# Interface chemistry of a nanobody designed against a Marinilabiliaceae response regulator

Target, a Marinilabiliaceae response regulator or one domain of it: MTVHIISEDQVFITIIHRLLINRFGKVKYTKSRSFNEVKLMSENSVYDVILLDKFIAGTAPFELLSFLRNKKNILTPIFYFTINELDEVRALEVGANKVIIKPFVPSDLMDEVQLLNSNA

Starting nanobody (VHH): QVQLQESGGGSVQAGGSLTLSCAASGYTDSFSAMGWFRQAPGKENEGVAAIMLVNGFTTYADSVKGRFTISRDNAKDTVYLRMNSLKPEDTAIYYCASNVASLRSSKGFRYWGQGTQVTVSS

Here is the predicted structure of the unmutated complex.
């Protein structure tokens, strides 16, 4: 499993990484902590999922999500994390596949992630 | 494994229309995208359009935006590409793909079919 974690919050990144290792064991991940780091990522980098935290300094609401979908045409599943329930409708419209309201139930999140490659 | 079968290709005059169909068998995860890429003689693969299965979000290559429409049948694992205002440069083999991560990267395609020929004469 390959994961892209986009967040400025190192505690969030650490928690997510530990949850992924505990559930899946073998996980490769890339972290991006700013919009500029996302812009510099290779277009040949392919991930099973993007875990996108809303709060990236210097960005407008949903700007990074729109950039991934509309400028980069990235179709990788995006789980969008926010503390604001009002974001859900708009984030889905902009291109998120799932919106996770913080705080979240860790096992529920890992169950959603597990569905990404359940094809046989 | 996912199996993909394209249909609906053929020959048309410039300005004409065609609709391609792709039937998928096997499991597709609810978060994945399905889409189309094409290959013209002597050219690299070009992503054309994709649709996310969970929410219907669509994206298009700039070269086809406004002329092509991707859609799906919610009751079936079938994806359609309606192609209007066809041009000779749209001539290619069109491949249906599943688990599409990007229209801009050849590494973004996981499964694809055998292709269907579209020929547009001037």
């Amino acid at each position: 499993m390959t994961v892209h974690i986009i967040s400025e919050d190192q505690v969030f990144i650490t928690i997510i990484h530990r949850l992924l290792i505990n559930r899946f064991g073998k996980v490769k991940y890339t972290k991006s902590r700013s919009f500029n780091e996302v812009k510099l990522m290779s277009e040949n980098s392919v991930y099973d999922v993007i875990l996108l935290d809303k709060f990236i300094a210097g960005t407008a609401p949903f700007e990074l999500l729109s950039f991934l979908r509309n400028k980069k045409n990235i179709l990788t599943p995006i789980f969008y994390f926010t503390i604001n329930e009002l974001d859900e409708v708009r984030a889905l419209e902009v291109g998120a596949n799932k919106v996770i309201i913080k705080p979240f139930v860790p096992s529920d999140l890992m169950d959603e992630v597990q569905l990404l490659n359940s094809n046989a | 494994q996912v199996q993909l079968q394209e249909s609906g290709g053929g020959s048309v005059q410039a300005g004409g229309s065609l609709t391609l169909s792709c039937a998928a068998s096997g499991y597709t995860d609810s978060f994945s995208a399905m889409g189309w890429f094409r290959q013209a003689p002597g050219k690299e693969n070009e992503g054309v359009a994709a649709i996310m299965l969970v929410n219907g979000f669509t994206t298009y290559a700039d070269s086809v935006k406004g002329r092509f429409t991707i859609s799906r049948d919610n009751a079936k694992d079938t994806v359609y590409l309606r192609m209007n205002s066809l041009k000779p440069e749209d001539t290619a083999i069109y491949y249906c793909a599943s688990n599409v991560a990007s229209l801009r990267s050849s590494k973004g395609f996981r499964y694809w079919g055998q292709g269907t020929q579209v020929t547009v004469s001037s």

The site centres on the target loop from Asn73 to Pro77, flanked by Glu43 to Asp48, the helix bearing Arg69, the stretch from Leu92 to Asn97, and the C-terminal end from Leu116 onward. In the starting nanobody, Ala33, Ala50, Met52, Thr59 and Val100 surround target Leu75, and Ala101 forms a backbone-to-backbone hydrogen bond with it. Binder Phe31 rests on target Pro77, Phe79 and Leu116, while binder Arg104 forms a salt bridge with target Glu43.

All structures and outcomes here are computational predictions, and none has been tested in the laboratory. Residues are numbered sequentially along each chain, without an antibody numbering scheme. Each variant is made from and compared with the baseline, the best design up to that point.

## The central loop and its flanks

The first variant swaps methionine 52 to leucine in CDR2 and alanine 101 to tyrosine in CDR3. Predicted affinity rises, and both swaps enter the baseline. Leu52 stays against target Arg69 but gives up methionine's contact with Leu75. Tyr101 keeps the backbone bond to target Leu75 and adds packing against Val46 and Pro77, although binder Thr59 loses its hydrogen bond to target Asn73. The ring plausibly covers nonpolar surface that alanine cannot reach, but the effects of the two swaps are not separated.

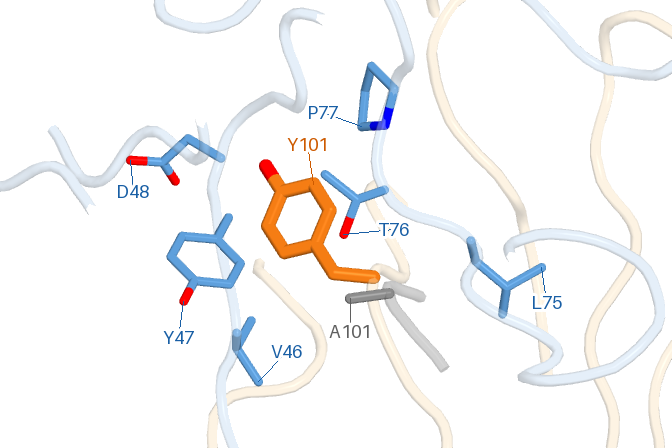
Alanine 101 to tyrosine, with the old side chain in gray, the new one in orange, and target residues including Val46, Leu75 and Pro77 in blue. In every panel, a dashed line is a polar contact in that particular model; the text counts only contacts that most of the models share.

Swapping phenylalanine 31 to leucine in CDR1 together with arginine 104 to glycine in CDR3 is predicted to be harmful, so the baseline stands. Phe31 lies against target Pro77, Asn97, Lys98 and Leu116 and has a backbone hydrogen bond to Asn97, whereas Leu31 finds no lasting partner. Gly104 forfeits the salt bridge to target Glu43 and only grazes Asn44. Either loss could account for the decline.

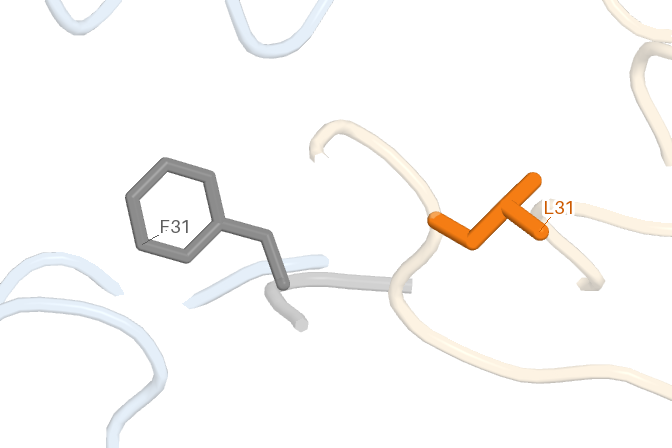
Phenylalanine 31 to leucine, with the old binder overlaid on the new pose and no target residue near enough to draw.

With valine 100 to phenylalanine and serine 105 to glycine, both in CDR3, predicted affinity falls sharply, and neither is kept. In the baseline, Val100 only brushes target Leu75, and Ser105 skims target Asn44 and Val46. The variant cannot be placed reliably on the target. Crowding by the ring and loosening of the loop by glycine are both possible causes.

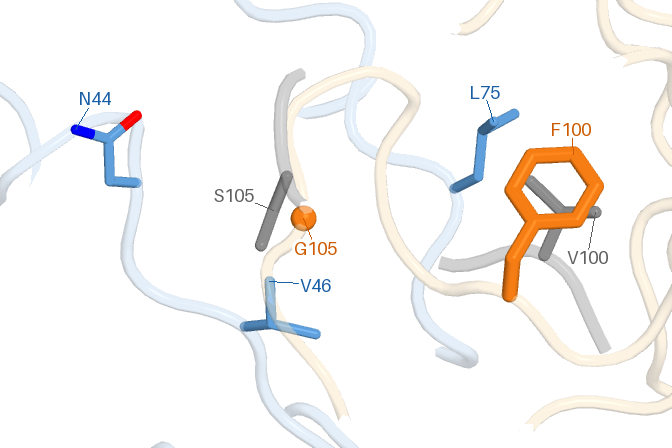
Valine 100 to phenylalanine and serine 105 to glycine, overlaid on the earlier pose beside target Asn44, Val46 and Leu75.

Arginine 104 to lysine is predicted to be harmless but brings no gain, and the baseline retains arginine. Lysine forms the same salt bridge with target Glu43, which suggests that either long, positively charged side chain can serve this carboxylate.

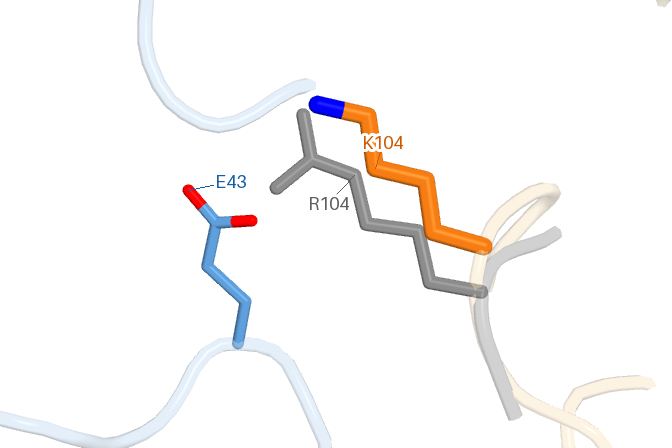
Arginine 104 to lysine beside target Glu43.

The next variant combines phenylalanine 31 to tyrosine with valine 100 to tyrosine. It is predicted to be very harmful and is set aside. Phe31's packing around target Pro77 and Val100's light touch on target Leu75 give way to a complex too uncertain to interpret. One swap adds a hydroxyl to a packed ring and the other adds considerable bulk, and this variant cannot tell their effects apart.

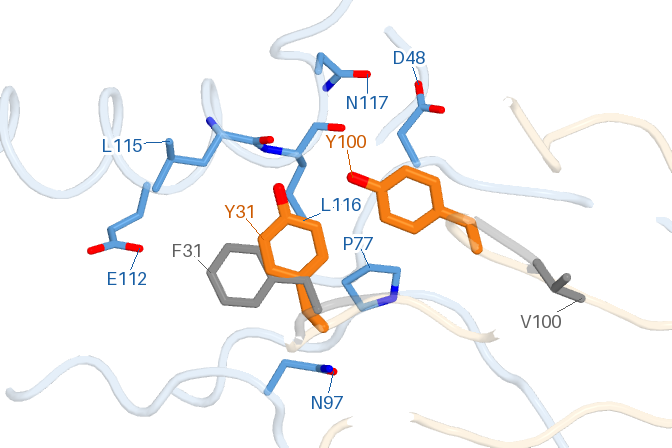
Phenylalanine 31 to tyrosine and valine 100 to tyrosine, overlaid on the earlier pose with target residues including Asp48, Pro77, Asn97 and Leu116.

On swapping tyrosine 101 to aspartate, predicted affinity falls steeply, so tyrosine stays. The ring that covers target Val46 and Pro77 is gone, and no dependable binding mode emerges. A short, charged side chain is probably a poor match for those nonpolar residues, and nearby target Asp48 may also repel it.

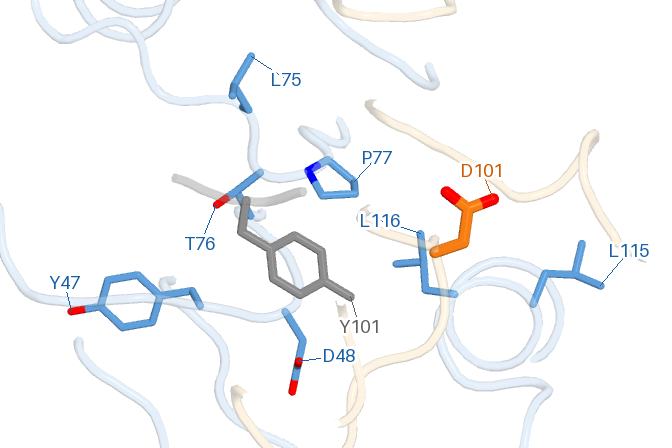
Tyrosine 101 to aspartate, overlaid on the earlier pose near target Asp48, Leu75 and Pro77.

## The bordering helices and the target's C-terminal end

Threonine 59 to tyrosine, in CDR2, is predicted to be helpful and joins the baseline. Both residues sit against target Asn73 and Leu75, but tyrosine also hydrogen bonds to the backbone of Arg69, apparently because the ring carries its hydroxyl farther out. Elsewhere, binder Asn55 and Asn99 gain bonds to the backbones of target Glu93 and Leu116 respectively, and Tyr101 reaches target Asp48, while binder Phe31 and Phe57 lose some contacts. The benefit may therefore include a wider resettling of the interface.

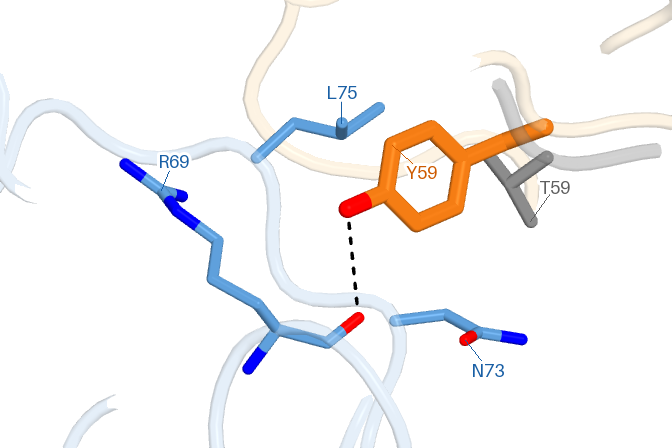
Threonine 59 to tyrosine beside target Arg69, Asn73 and Leu75.

Tyrosine 111 to proline, at the end of CDR3, leaves predicted affinity essentially unchanged and is not adopted. Tyr111 only skirts target Asn117, Ser118 and Asn119, and proline makes no persistent contact, so there seems little to lose. Binder Ser32 gains a hydrogen bond to target Asn97 as binder Asn99 loses its bond to target Leu116.

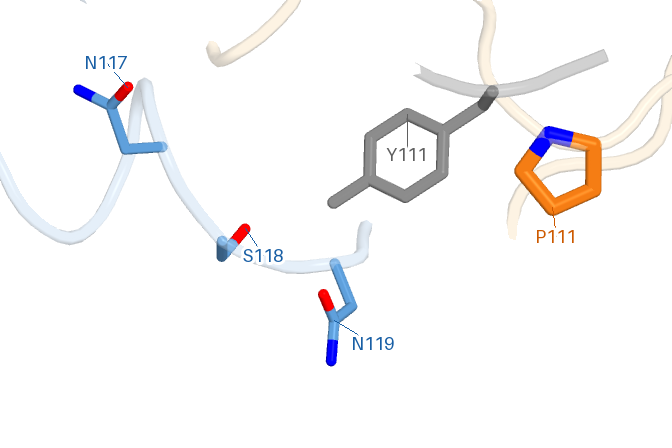
Tyrosine 111 to proline near target Asn117, Ser118 and Asn119.

Tyrosine 59 to leucine is predicted to be harmful, and the baseline holds. Leucine preserves the packing against target Asn73 and Leu75 but has no hydroxyl for the Arg69 backbone. The contacts that binder Asn55, Asn99 and Tyr101 gained alongside Tyr59 also disappear. Nonpolar packing alone appears insufficient to replace tyrosine here.

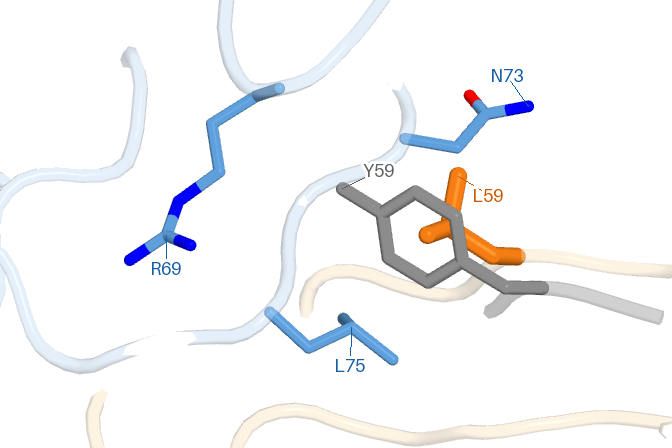
Tyrosine 59 to leucine beside target Arg69, Asn73 and Leu75.

With asparagine 55 to tyrosine, also in CDR2, predicted affinity falls, and asparagine is retained. The swap trades a hydrogen bond to the backbone of target Glu93 for packing against Leu92 and Glu93. Binder Asp29 and Phe31 gain contacts, but Ala33 leaves target Leu75 and Asn99 loses its bond to target Leu116. The small amide seems to suit this backbone site better than a ring does.

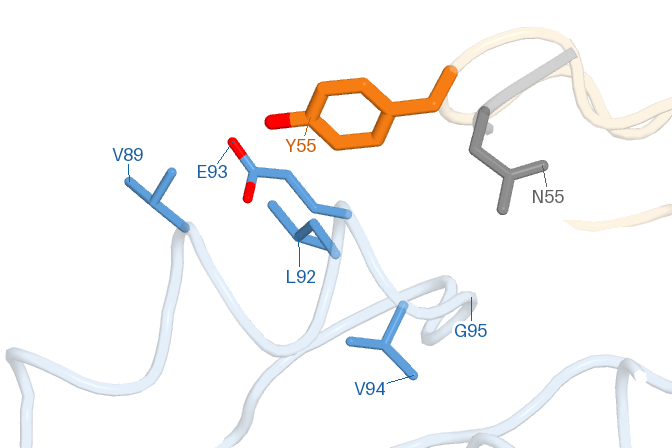
Asparagine 55 to tyrosine near target Val89 and Leu92 through Gly95.

Valine 100 to tyrosine, now made alone, is predicted to be strongly harmful and is discarded. Valine has only glancing contact with target Leu75 and Thr76, yet with tyrosine the nanobody has no well-defined placement. The position may lack room for a ring, or valine may help shape CDR3. Either would fit both earlier variants with an aromatic residue here, though their companion swaps remain untested alone.

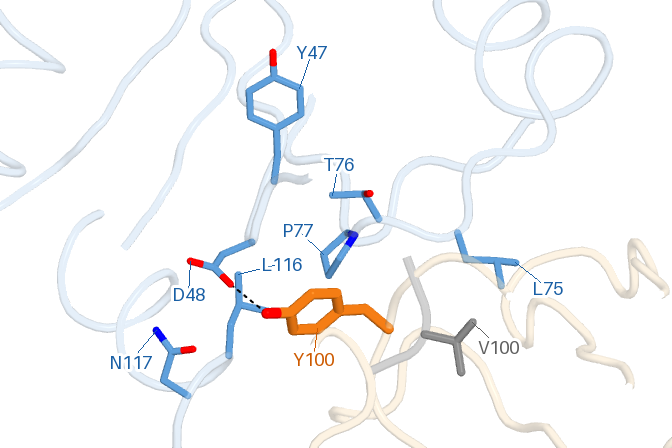
Valine 100 to tyrosine among target residues including Asp48, Leu75, Thr76 and Pro77.

One position earlier in CDR3 comes asparagine 99 to arginine. Predicted affinity rises, making this the new baseline. Arginine keeps the hydrogen bond to the backbone of target Leu116 and adds one to that of Ser118, while binder Arg110 gains a salt bridge with target Asp48. A long side chain rich in hydrogen bond donors plausibly suits the carbonyls exposed where the target's helix ends.

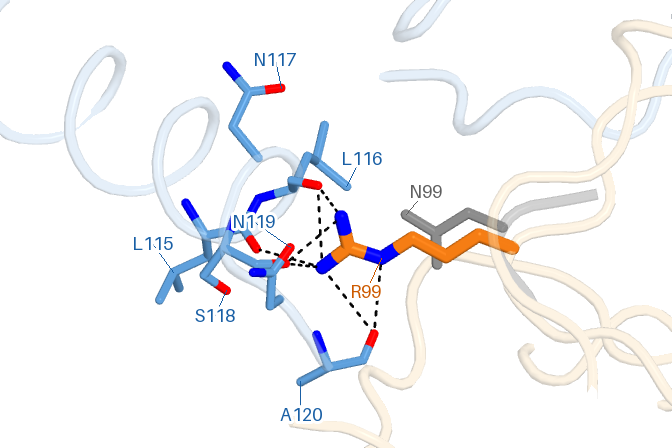
Asparagine 99 to arginine beside target Leu115 through Ala120.

## The CDR positions around the central loop

Serine 32 to arginine, in CDR1, is predicted to be severely harmful, and serine stays. Ser32 nestles against target Pro77, whereas the arginine variant yields no trustworthy complex. A long, charged side chain may simply not fit so close to the central loop.

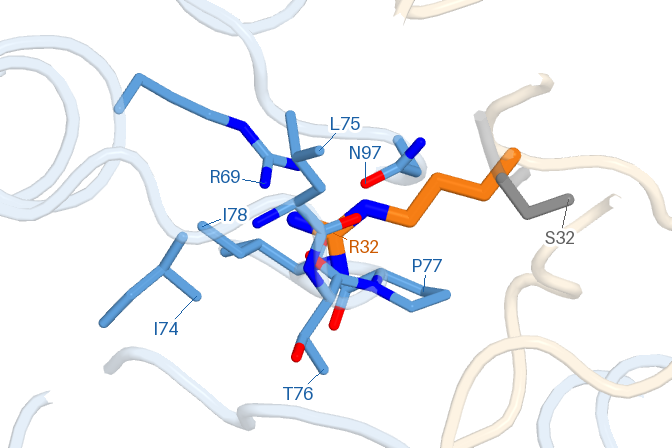
Serine 32 to arginine, overlaid on the earlier pose with target Arg69, Ile74 through Ile78, and Asn97.

Phenylalanine 57 to asparagine, in CDR2, is predicted to be helpful and is carried forward. The ring makes only marginal contact with target Asn70, Glu93 and Val94, and asparagine just grazes Asn70. The salt bridge between binder Arg110 and target Asp48 is lost. These contacts do not explain the improvement.

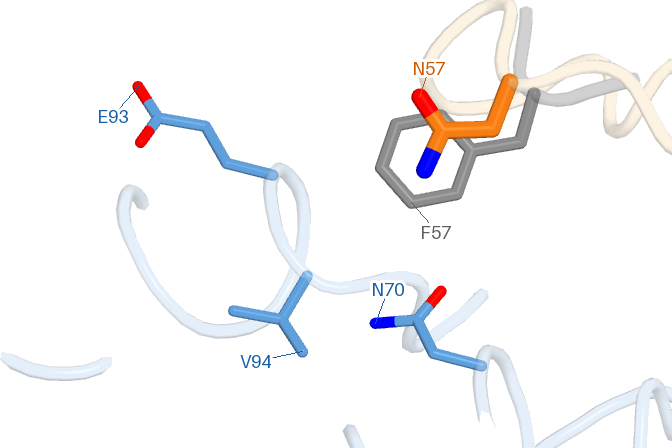
Phenylalanine 57 to asparagine near target Asn70, Glu93 and Val94.

When arginine 99 to glycine is paired with tyrosine 101 to alanine, predicted affinity falls far below the baseline, which is kept. Arg99 lies against target Pro77 and Leu116 and bonds to the Leu116 backbone. Tyr101 by now covers target Val46, Asp48, Thr76 and Pro77, hydrogen bonds to Asp48, and pairs its backbone with those of Leu75 and Thr76. Removing both side chains leaves no reliable arrangement, and each swap's share is unknown.

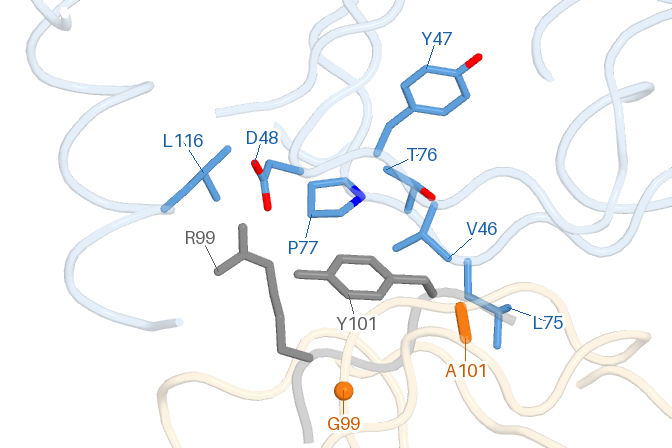
Arginine 99 to glycine and tyrosine 101 to alanine, with target residues including Val46, Asp48, Pro77 and Leu116.

Serine 32 to valine is predicted to be very harmful and is not retained. In this baseline, serine has just a faint contact with target Asn97, yet valine leaves the nanobody's position unresolved. Since arginine also fares badly, the position may need serine's small size or its hydroxyl, although the contacts alone do not show why.

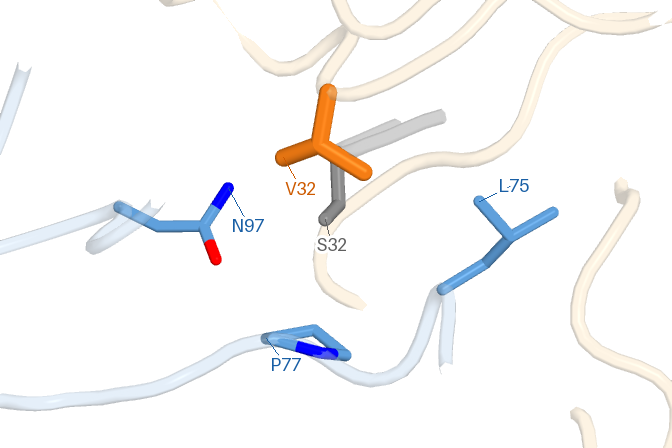
Serine 32 to valine near target Leu75, Pro77 and Asn97.

With tyrosine 101 to alanine on its own, predicted affinity falls heavily, and the baseline is unchanged. Alanine could still make backbone bonds, but it can neither span target Val46 and Pro77 nor offer Asp48 a hydroxyl, and no credible complex results. This isolates the tyrosine side chain as important to the present design, even though the starting nanobody has alanine here.

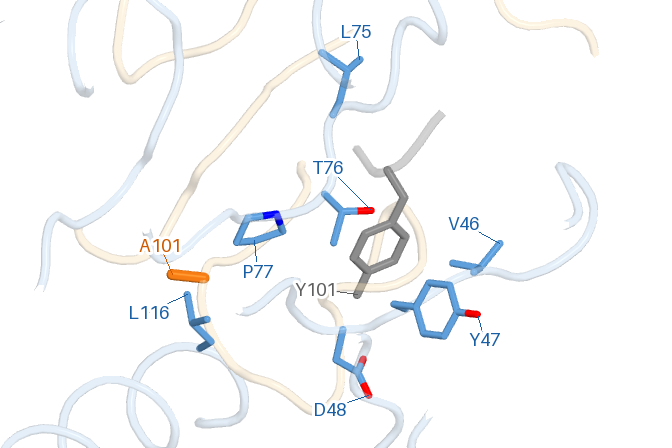
Tyrosine 101 to alanine, overlaid on the earlier pose near target Val46, Asp48, Thr76 and Pro77.

Tyrosine 59 to isoleucine is predicted to be harmful, so tyrosine remains. Isoleucine still meets target Asn73 and Leu75 but loses the bond to the Arg69 backbone, and binder Asn55 no longer rests on target Glu93. Threonine, leucine and isoleucine all supply the packing and all trail tyrosine, which points to its far-reaching hydroxyl or its ring as the advantage.

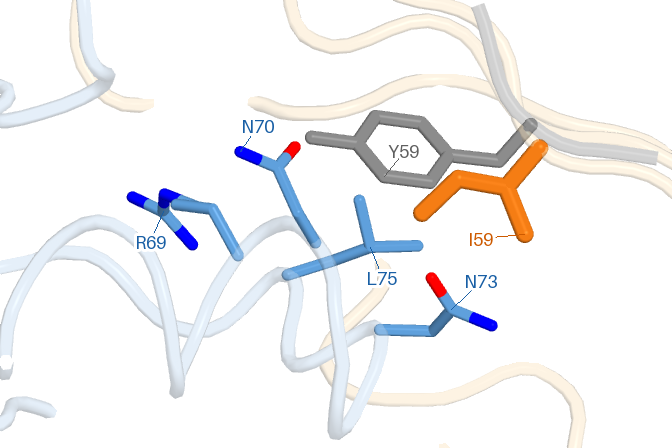
Tyrosine 59 to isoleucine beside target Arg69, Asn70, Asn73 and Leu75.

## The interface as a whole

The best design overall: QVQLQESGGGSVQAGGSLTLSCAASGYTDSFSAMGWFRQAPGKENEGVAAILLVNGNTYYADSVKGRFTISRDNAKDTVYLRMNSLKPEDTAIYYCASRVYSLRSSKGFRYWGQGTQVTVSS

It carries methionine 52 to leucine, phenylalanine 57 to asparagine, threonine 59 to tyrosine, asparagine 99 to arginine and alanine 101 to tyrosine. Its predicted affinity is far above that of the starting nanobody, and its interface is modelled with confidence.

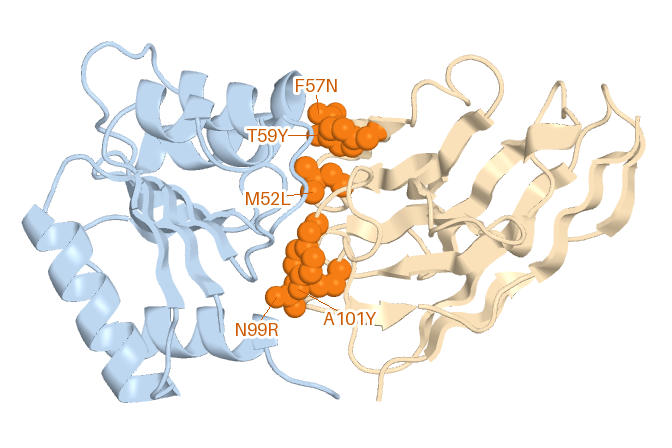
The whole final complex, with the target in pale blue, the binder in pale orange, and side chains that differ from the start as orange spheres.

The predictions favor a binder that packs around the target's Leu75 to Pro77 segment and hydrogen bonds to exposed backbone in and around it. Tyrosine at binder position 101 does both and also engages target Asp48. Tyrosine at 59 covers target Leu75 while reaching the Arg69 backbone. At the edges, arginine at 99 and asparagine at 55 suit the backbones of target Leu116 and Glu93, and either arginine or lysine at 104 pairs with target Glu43. Binder Ala33, Leu52 and Val54 add packing, asparagine is preferred to phenylalanine at 57, and position 111 tolerates proline.

The predictions disfavor alanine or aspartate at binder position 101, aliphatic residues at 59 and tyrosine at 55. They also favor keeping Ser32 and Val100 compact: both make little contact with the target, yet every variant that enlarges either one shows a large fall in predicted affinity.